The surface covered by this nanobody was mostly helical, with oily side chains lying among charged and polar ones. It belonged to a Complex 1 LYR protein domain-containing protein from Chloropicon.

The target sequence, possibly one domain of the full protein: MASSTQVGHLFRQYMRAAQKFPDVNVREFLKRRGREEFRKHANETDGTKLKKIITEGEKSIAMIERTSLVYGIYAPKHPSVLMK

The starting nanobody: QVQLVESGGGSVQAGGSLRLSCAASGNTLFTVAMGWFRQGPGKEREGVASIDFPRDKTYYTDSVKGRFTISQDNAKNTIYLQMNSLKPEDTAMYFCAGLYLVGSNILSPSEMDYWGRGTQVTVSS

A model of the two together, with the target as the first chain:
Amino acid sequence: MASSTQVGHLFRQYMRAAQKFPDVNVREFLKRRGREEFRKHANETDGTKLKKIITEGEKSIAMIERTSLVYGIYAPKHPSVLMK
Amino acid sequence: QVQLVESGGGSVQAGGSLRLSCAASGNTLFTVAMGWFRQGPGKEREGVASIDFPRDKTYYTDSVKGRFTISQDNAKNTIYLQMNSLKPEDTAMYFCAGLYLVGSNILSPSEMDYWGRGTQVTVSS
Repeated sequence: MASSTQVGHLFRQYMRAAQKFPDVNVREFLKRRGREEFRKHANETDGTKLKKIITEGEKSIAMIERTSLVYGIYAPKHPSVLMK
Repeated sequence: QVQLVESGGGSVQAGGSLRLSCAASGNTLFTVAMGWFRQGPGKEREGVASIDFPRDKTYYTDSVKGRFTISQDNAKNTIYLQMNSLKPEDTAMYFCAGLYLVGSNILSPSEMDYWGRGTQVTVSS
């Protein structure tokens, strides 16, 4: 039951996930790549292709969220070394 | 899931030039870096040139600075390596590689997540 409305919802979820990524350069990169990728699918109407888009998008969101969590645990260390 | 296809290799005399291309296909959403690596006869694979896409910065190993230029075509998900003033020491199999989301040294082969099949560059004296 994939639809263009679901793709739009997925894109908003993707952008919310990307916005939380800690590194500003990677965050803005993920947002740019996401806009480009979802734009390619703006006019897609084939149900099988739409289902694949939804599935891959969900995997992408999960990957961003998992990587953001791991990054937060192992964030760059400022005070562990006295040299720059 | 990401596929890399190199092209442009061949044989050339010392002092000549070659231009390598690496086209990326598949889901490149998370590819934060791509680069060129090479392996000469009896040697370990080494980094040649790489691009950090989020920071728009390029890096080169010392032996190629001033002779090689890495560049990209965002519309086609393609990177290039312009190789000028080629030397016999540049003879190697050249590989394209990509980095998925997290890494620190994009000239290190061990940091790369996926690889192309390679293209041979042979420079004769």

Residues are numbered sequentially along each chain, not by an antibody scheme. Every structure and outcome here was computed, and none was measured in a lab.

At the start, the binder's CDR1 loop lay across target residues including Tyr14, Arg33 and Ile64. CDR2 covered the target's Asp23 to Phe29, and CDR3 reached its Leu30, Met63 and Thr67. Each design was compared with the parent sequence, meaning the best one so far.

## Design 1: Positions 28 and 53

With Thr28→Gly/Phe53→Gly installed, the nanobody was predicted to be an inferior binder. Thr28 had made a backbone hydrogen bond to target Arg33, and Phe53 had rested against target Phe29. The variant could not be placed reliably. Glycine removes side-chain surface and loosens loops, and either effect could have mattered.

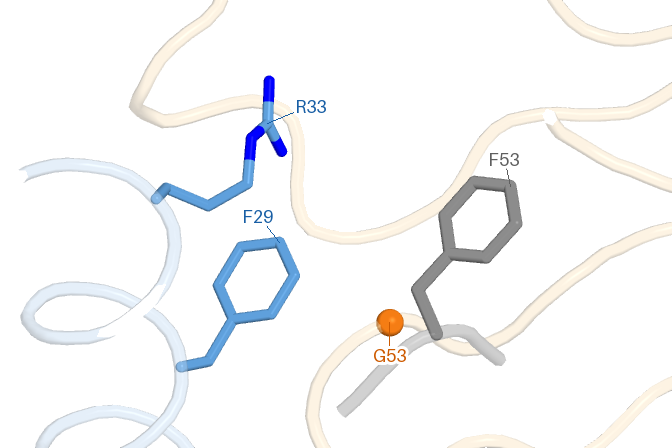
Phe53→Gly near target Phe29 and Arg33, with the old side chain gray, the new one orange and target residues blue. In every panel, a dashed line is a polar contact in that particular model; the text follows the consensus of the predictions, so the two can differ.

## Design 2: Positions 28, 32, 53 and 100

Thr28→Ile/Val32→Gly/Phe53→Trp/Tyr100→Arg left predicted binding about where it was. In a shifted pose, Ile28, Trp53 and Arg100 kept their predecessors' partners, target Arg33, Phe29 and Met63 respectively, while Gly32 only grazed Phe29. Binder Leu29 gained a backbone hydrogen bond to target Arg33, perhaps offsetting the loss of binder Arg55's salt bridge with target Asp23. The parent sequence stayed.

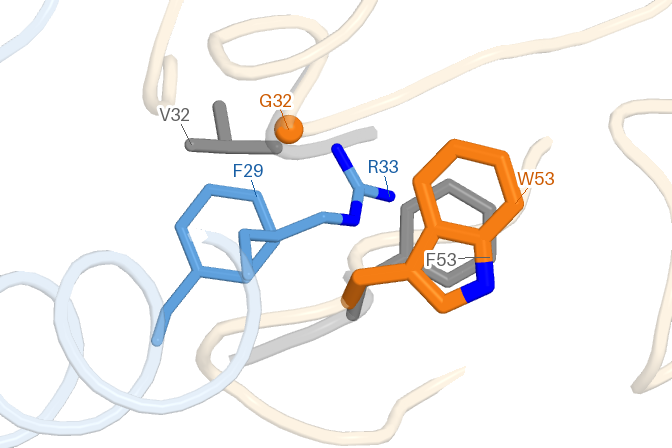
Phe53→Trp and Val32→Gly beside target Phe29 and Arg33.

## Design 3: Positions 100 and 102

Given Tyr100→Glu/Val102→Gly, the nanobody was expected to bind better. Glu100 held no lasting contact where tyrosine had met target Met63, and Gly102, like valine, only brushed target Thr67. The gain may have come from the accompanying change of pose, which brought binder Tyr59, Leu101 and Leu107 against target His78, Val26 and Pro79, respectively. Both edits entered the parent sequence.

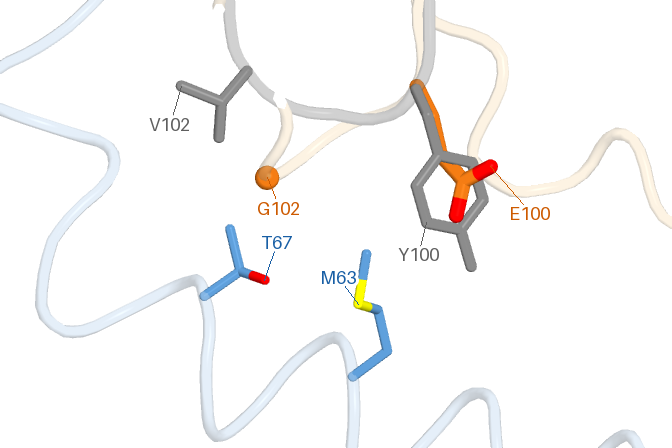
Val102→Gly and Tyr100→Glu near target Met63 and Thr67, with the old binder laid onto the new pose.

## Design 4: Position 30

Set against the parent sequence, Phe30→Leu came out superior in predicted binding. This CDR1 residue kept target Ser60, Met63 and Ile64 but let go of the target's Leu30, and the recent contacts with target Val26 and Pro79 disappeared too. Contacts alone did not explain the gain, though a smaller, branched side chain may have suited this largely oily patch better than a flat ring. The edit was carried forward.

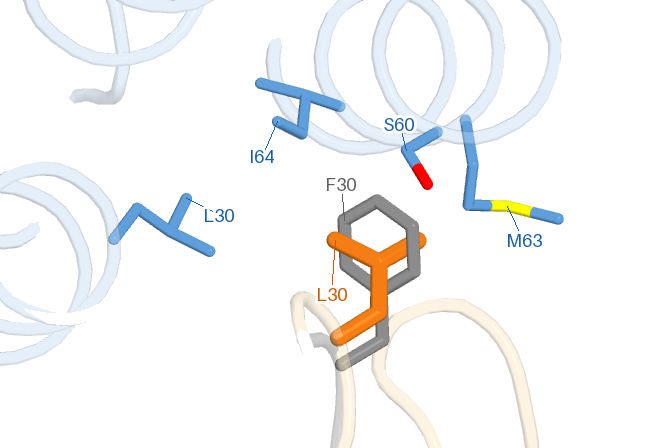
Phe30→Leu among target Leu30, Ser60, Met63 and Ile64.

## Design 5: Positions 54 and 101

Relative to the parent sequence, Pro54→Met/Leu101→Val greatly weakened the modelled association. Binder Leu101 had spanned target Phe21, Leu30, Thr67 and Tyr74, and the shorter valine lost Leu30 and Tyr74 while picking up Val26. Met54 lost proline's contact with target Asn25, and binder Arg55's salt bridge broke as the pose moved. New contacts elsewhere apparently could not compensate for disturbing two loops.

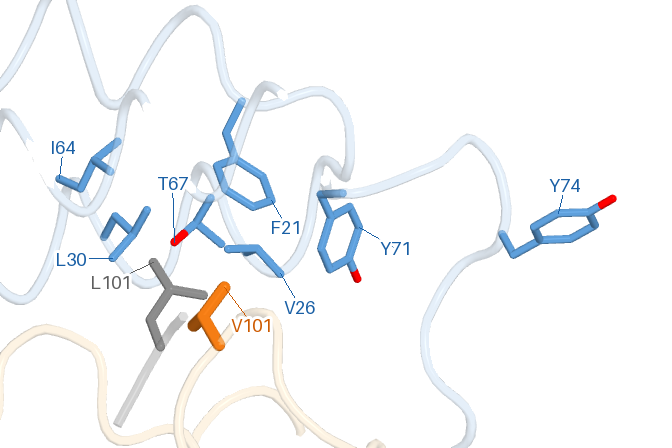
Leu101→Val with target Phe21, Val26, Leu30, Thr67 and Tyr74.

## Design 6: Positions 32, 55, 100 and 101

With Val32→Ser/Arg55→Leu/Glu100→Val/Leu101→Met, the nanobody made a poorer binder in the prediction. Leu55 still met target Asn25 but had no charge to pair with Asp23. Ser32 retained little of valine's contact with target Phe29, Met101 lost target Tyr74, and Val100 found no stable partner. Any of these changes might have contributed.

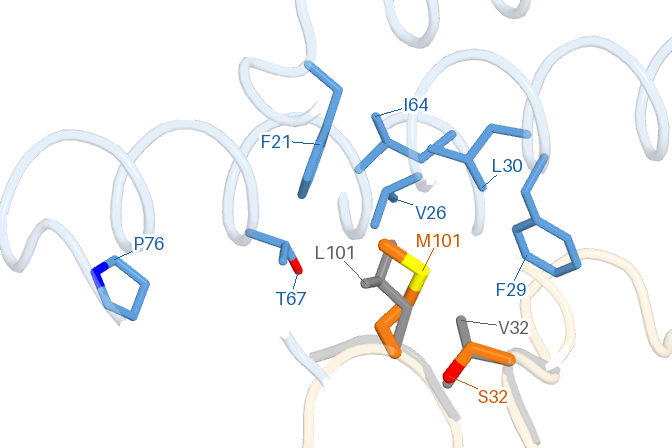
Leu101→Met and Val32→Ser near target Phe21, Phe29, Leu30 and Thr67.

## Design 7: Position 30

Leu30→Lys sharply impaired predicted binding. Lysine still reached target Ser60 and Met63 but lost Ile64, and the binder shifted, gaining a hydrogen bond from its Thr28 to target Arg33. Since this edit came alone, it suggested that the patch poorly tolerated a charged group, which is costly to shield from water.

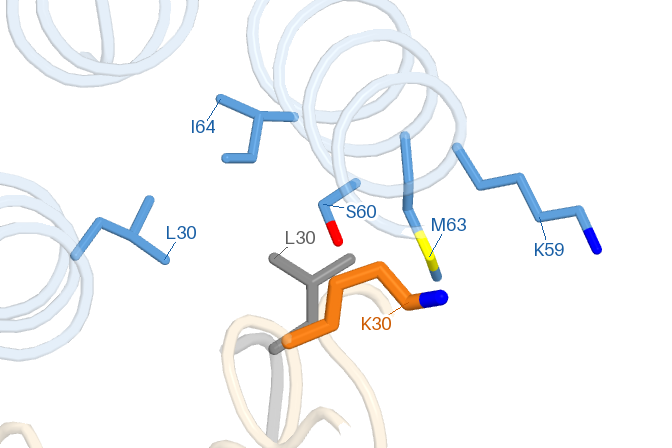
Leu30→Lys near target Lys59, Ser60, Met63 and Ile64.

## Design 8: Positions 30 and 99

Given Leu30→Ser/Leu99→Glu, the nanobody was expected to bind far worse. The two leucines had covered the target's Met63 patch and its Pro76, and without them no trustworthy pose emerged. Trading oily side chains for polar ones probably removed useful packing, though the two effects could not be separated.

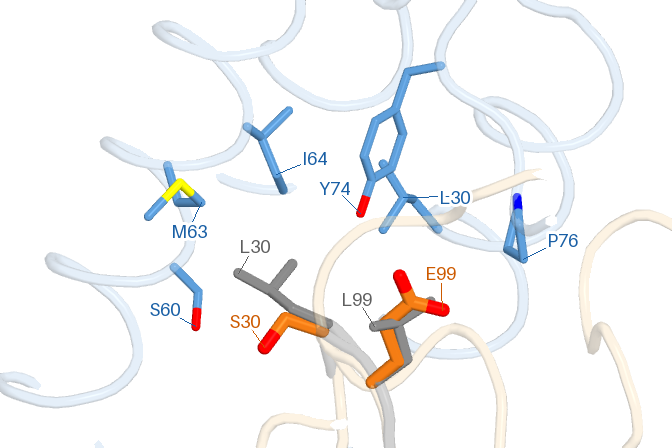
Leu30→Ser and Leu99→Glu near target Met63, Ile64 and Pro76, with the variant laid onto the earlier design's pose.

## Design 9: Positions 29, 100, 105 and 107

The Leu29→Arg/Glu100→Lys/Asn105→Gln/Leu107→Asp variant trailed the parent sequence in computed binding. Arg29 kept leucine's partners, target Tyr14, Arg33 and Glu37, and added a hydrogen bond to Ser60, while Lys100 stayed peripheral. In CDR3, Asn105 and Leu107 had both made backbone hydrogen bonds with target Lys77. Their replacements moved toward target Ser80, where Asp107 formed new hydrogen bonds, apparently a poor exchange.

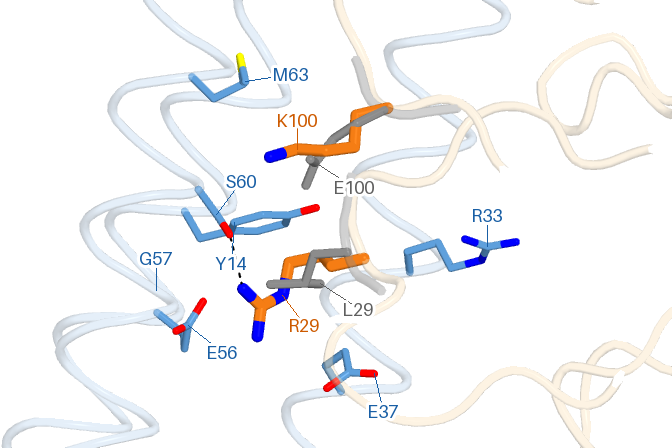
Leu29→Arg and Glu100→Lys near target Tyr14, Arg33, Glu37, Ser60 and Met63.

## Design 10: Positions 30, 32, 101 and 103

Leu30→Met/Val32→Phe/Leu101→Ile/Gly103→Pro left the predicted association much weaker than the parent sequence's. Met30 lost target Ser60, and Ile101 traded target Leu30 and Tyr74 for Met63. The bulkier Phe32 spread from target Phe29 onto Val26 and Leu30, while Pro103 stayed at the margin. All the new residues were nonpolar, so shape or loop geometry was the likelier problem.

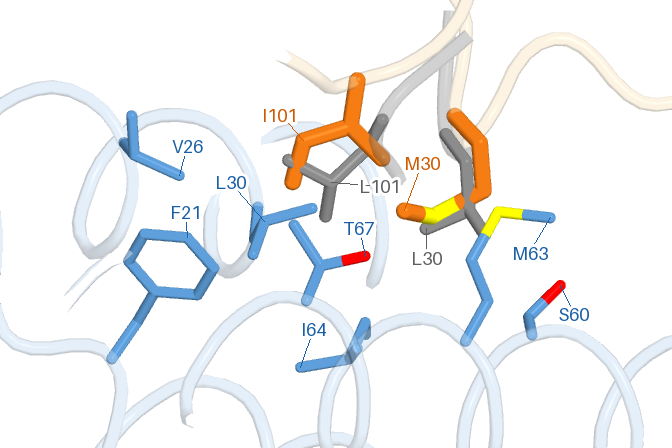
Leu101→Ile and Leu30→Met near target Phe21, Leu30, Ser60, Met63 and Thr67.

## Design 11: Positions 101 and 105

With Leu101→Val/Asn105→Trp in place, the binder was modelled as inferior. Of leucine's partners, Val101 kept only target Phe21. Trp105 reached target Val26, Tyr71 and Pro79, but gave up asparagine's hydrogen bonds to the backbone of target Ala75 and Lys77. The large ring seemingly did not repay those losses.

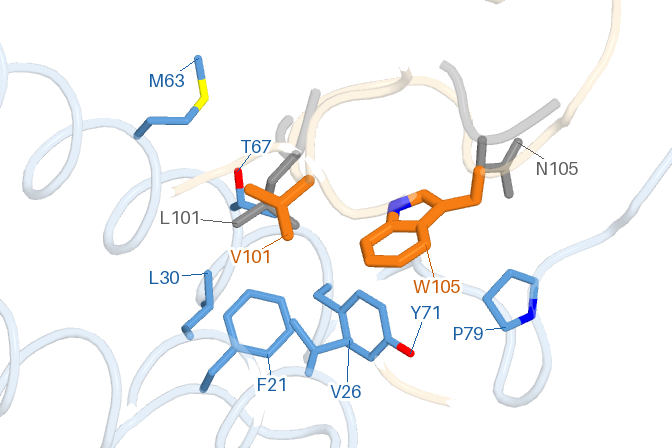
Asn105→Trp and Leu101→Val near target Phe21, Val26, Tyr71 and Pro79.

## Design 12: Positions 100, 101, 103 and 104

Glu100→Ile/Leu101→Asn/Gly103→Met/Ser104→Trp severely impaired computed binding, and the resulting pose was too uncertain to read. In the parent sequence, Glu100 and Gly103 had only skimmed target Tyr74, and Ser104 had made a backbone hydrogen bond to it. Polar asparagine in Leu101's oily site was one plausible cause, and added bulk in CDR3 another.

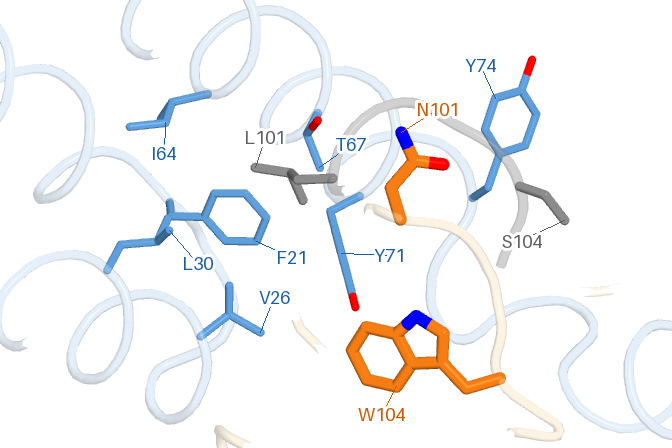
Leu101→Asn and Ser104→Trp near target Phe21, Leu30, Thr67 and Tyr74.

## Design 13: Position 106

Given Ile106→Pro, the nanobody was expected to bind about as well as before. Isoleucine had only brushed target Lys77 and Leu82, so there was probably little to lose, and proline made no persistent contact. The pose moved and binder Asn27 lost its hydrogen bond to target Ser60, at no evident cost. The edit was not kept.

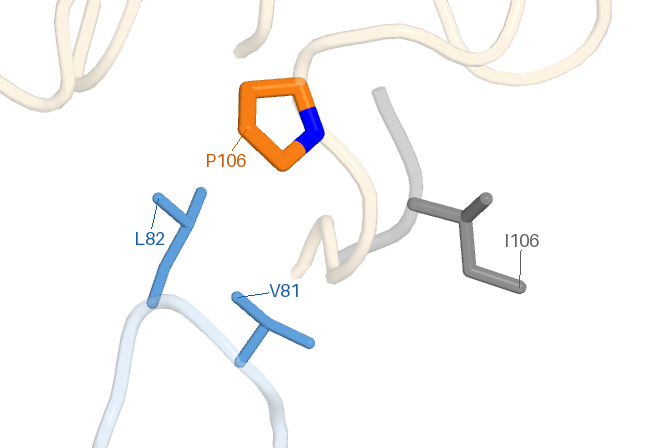
Ile106→Pro near target Val81 and Leu82, with the old binder laid onto the new pose.

## Design 14: Positions 52 and 105

Set against the parent sequence, Asp52→Leu/Asn105→Phe was far inferior in predicted binding. Leu52 lost aspartate's contact with target Pro76. Phe105 merely grazed target Pro76 and Lys77, without asparagine's hydrogen bonds or its contact with Tyr74. This stretch of exposed target backbone may have suited polar partners better in that pose.

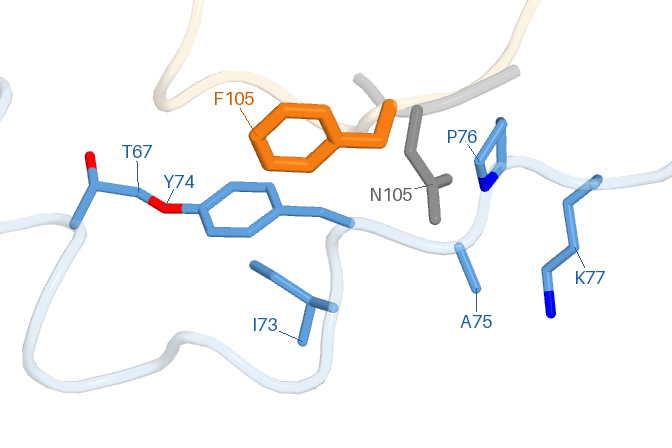
Asn105→Phe beside target Tyr74, Ala75, Pro76 and Lys77.

## Design 15: Positions 29, 59, 101 and 102

Relative to the parent sequence, Leu29→Val/Tyr59→Phe/Leu101→Ile/Gly102→Asn weakened the modelled association. Val29 no longer reached target Glu37, and Ile101 lost target Leu30 and Tyr74. Phe59 moved from target His78 and Val81 to Ser80, while Asn102 remained marginal. Valine and isoleucine branch close to the backbone, which may have denied them leucine's reach.

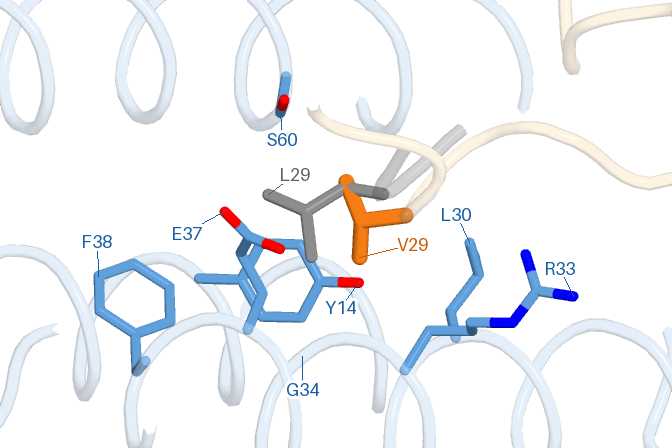
Leu29→Val near target Tyr14, Arg33 and Glu37.

## Design 16: Position 29

With Leu29→Tyr alone, the nanobody was predicted to be a weaker binder. The ring kept target Tyr14 and Glu37 and added Gly34, Phe38 and Ser60. However, it left target Arg33, which also lost its hydrogen bond with binder Thr31's backbone. The extra bulk may have nudged CDR1 away from that arginine.

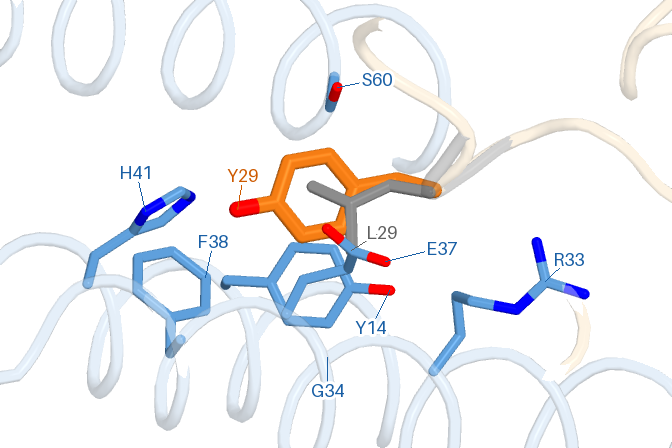
Leu29→Tyr among target Tyr14, Arg33, Gly34, Glu37, Phe38 and Ser60.

## Design 17: Positions 28, 31, 50 and 104

Thr28→Ile/Thr31→Ile/Ser50→Gln/Ser104→Arg improved predicted binding. Both isoleucines preserved the backbone hydrogen bonds to target Arg33, which need no threonine hydroxyl, and Ile28 also nestled against target Arg33 and Glu37, whose side chains have oily stems. Gln50 reached target Met83, whereas serine had only grazed His78. Arg104 gave up the bond to target Tyr74, and binder Leu29 gained target Phe38 as the pose shifted. No single edit could be credited, and all four were kept.

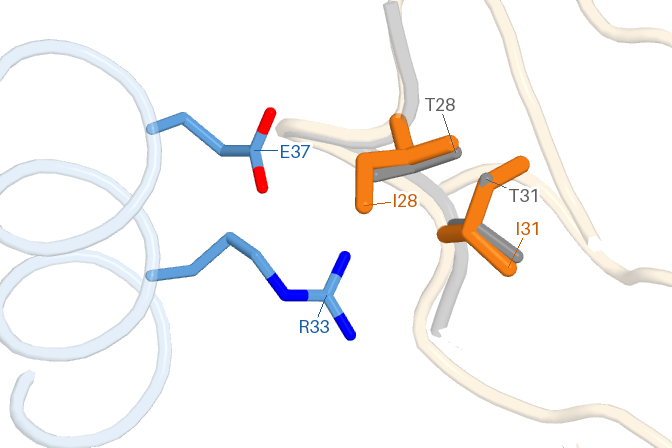
Thr28→Ile and Thr31→Ile beside target Arg33 and Glu37.

## What the predictions favored

The best design overall was design 17, carrying Thr28→Ile/Phe30→Leu/Thr31→Ile/Ser50→Gln/Tyr100→Glu/Val102→Gly/Ser104→Arg. It was predicted to bind far better than the starting nanobody, with a confidently modelled interface.

Its sequence: QVQLVESGGGSVQAGGSLRLSCAASGNILLIVAMGWFRQGPGKEREGVAQIDFPRDKTYYTDSVKGRFTISQDNAKNTIYLQMNSLKPEDTAMYFCAGLELGGRNILSPSEMDYWGRGTQVTVSS

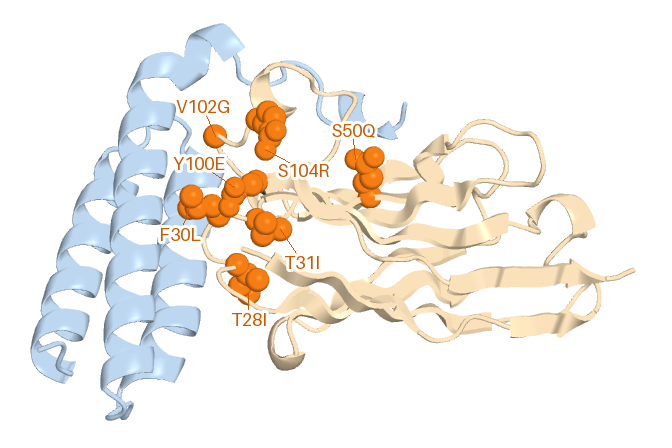
The final complex, with the target pale blue, the binder pale orange and side chains that differ from the start as orange spheres.

The predictions favored three binder leucines. Leu29 sat among target Tyr14, Arg33, Glu37 and Phe38, and Leu30 against target Ser60, Met63 and Ile64. Leu101 covered target Phe21, Val26, Leu30 and Thr67. Single edits supported the first two, while every design replacing the third fared worse but also carried other edits.

Around them, the favored interface held target Arg33 with the backbone of binder residues 28 and 31, and covered target Phe29 with nonpolar Val32, Phe53 and Pro54. Binder Arg55 paired with target Asp23, although one design lost that bridge without a net penalty. Position 106 tolerated proline. Designs replacing Asn105 all fell behind, but its contacts were absent from the final pose, so its role remained uncertain.

The predictions argued against charge at binder position 30, a ring in place of leucine at 29 or 30, and shorter or polar side chains at 101. Above all, they favored oily side chains of the right size and shape over those that simply touched more of the target.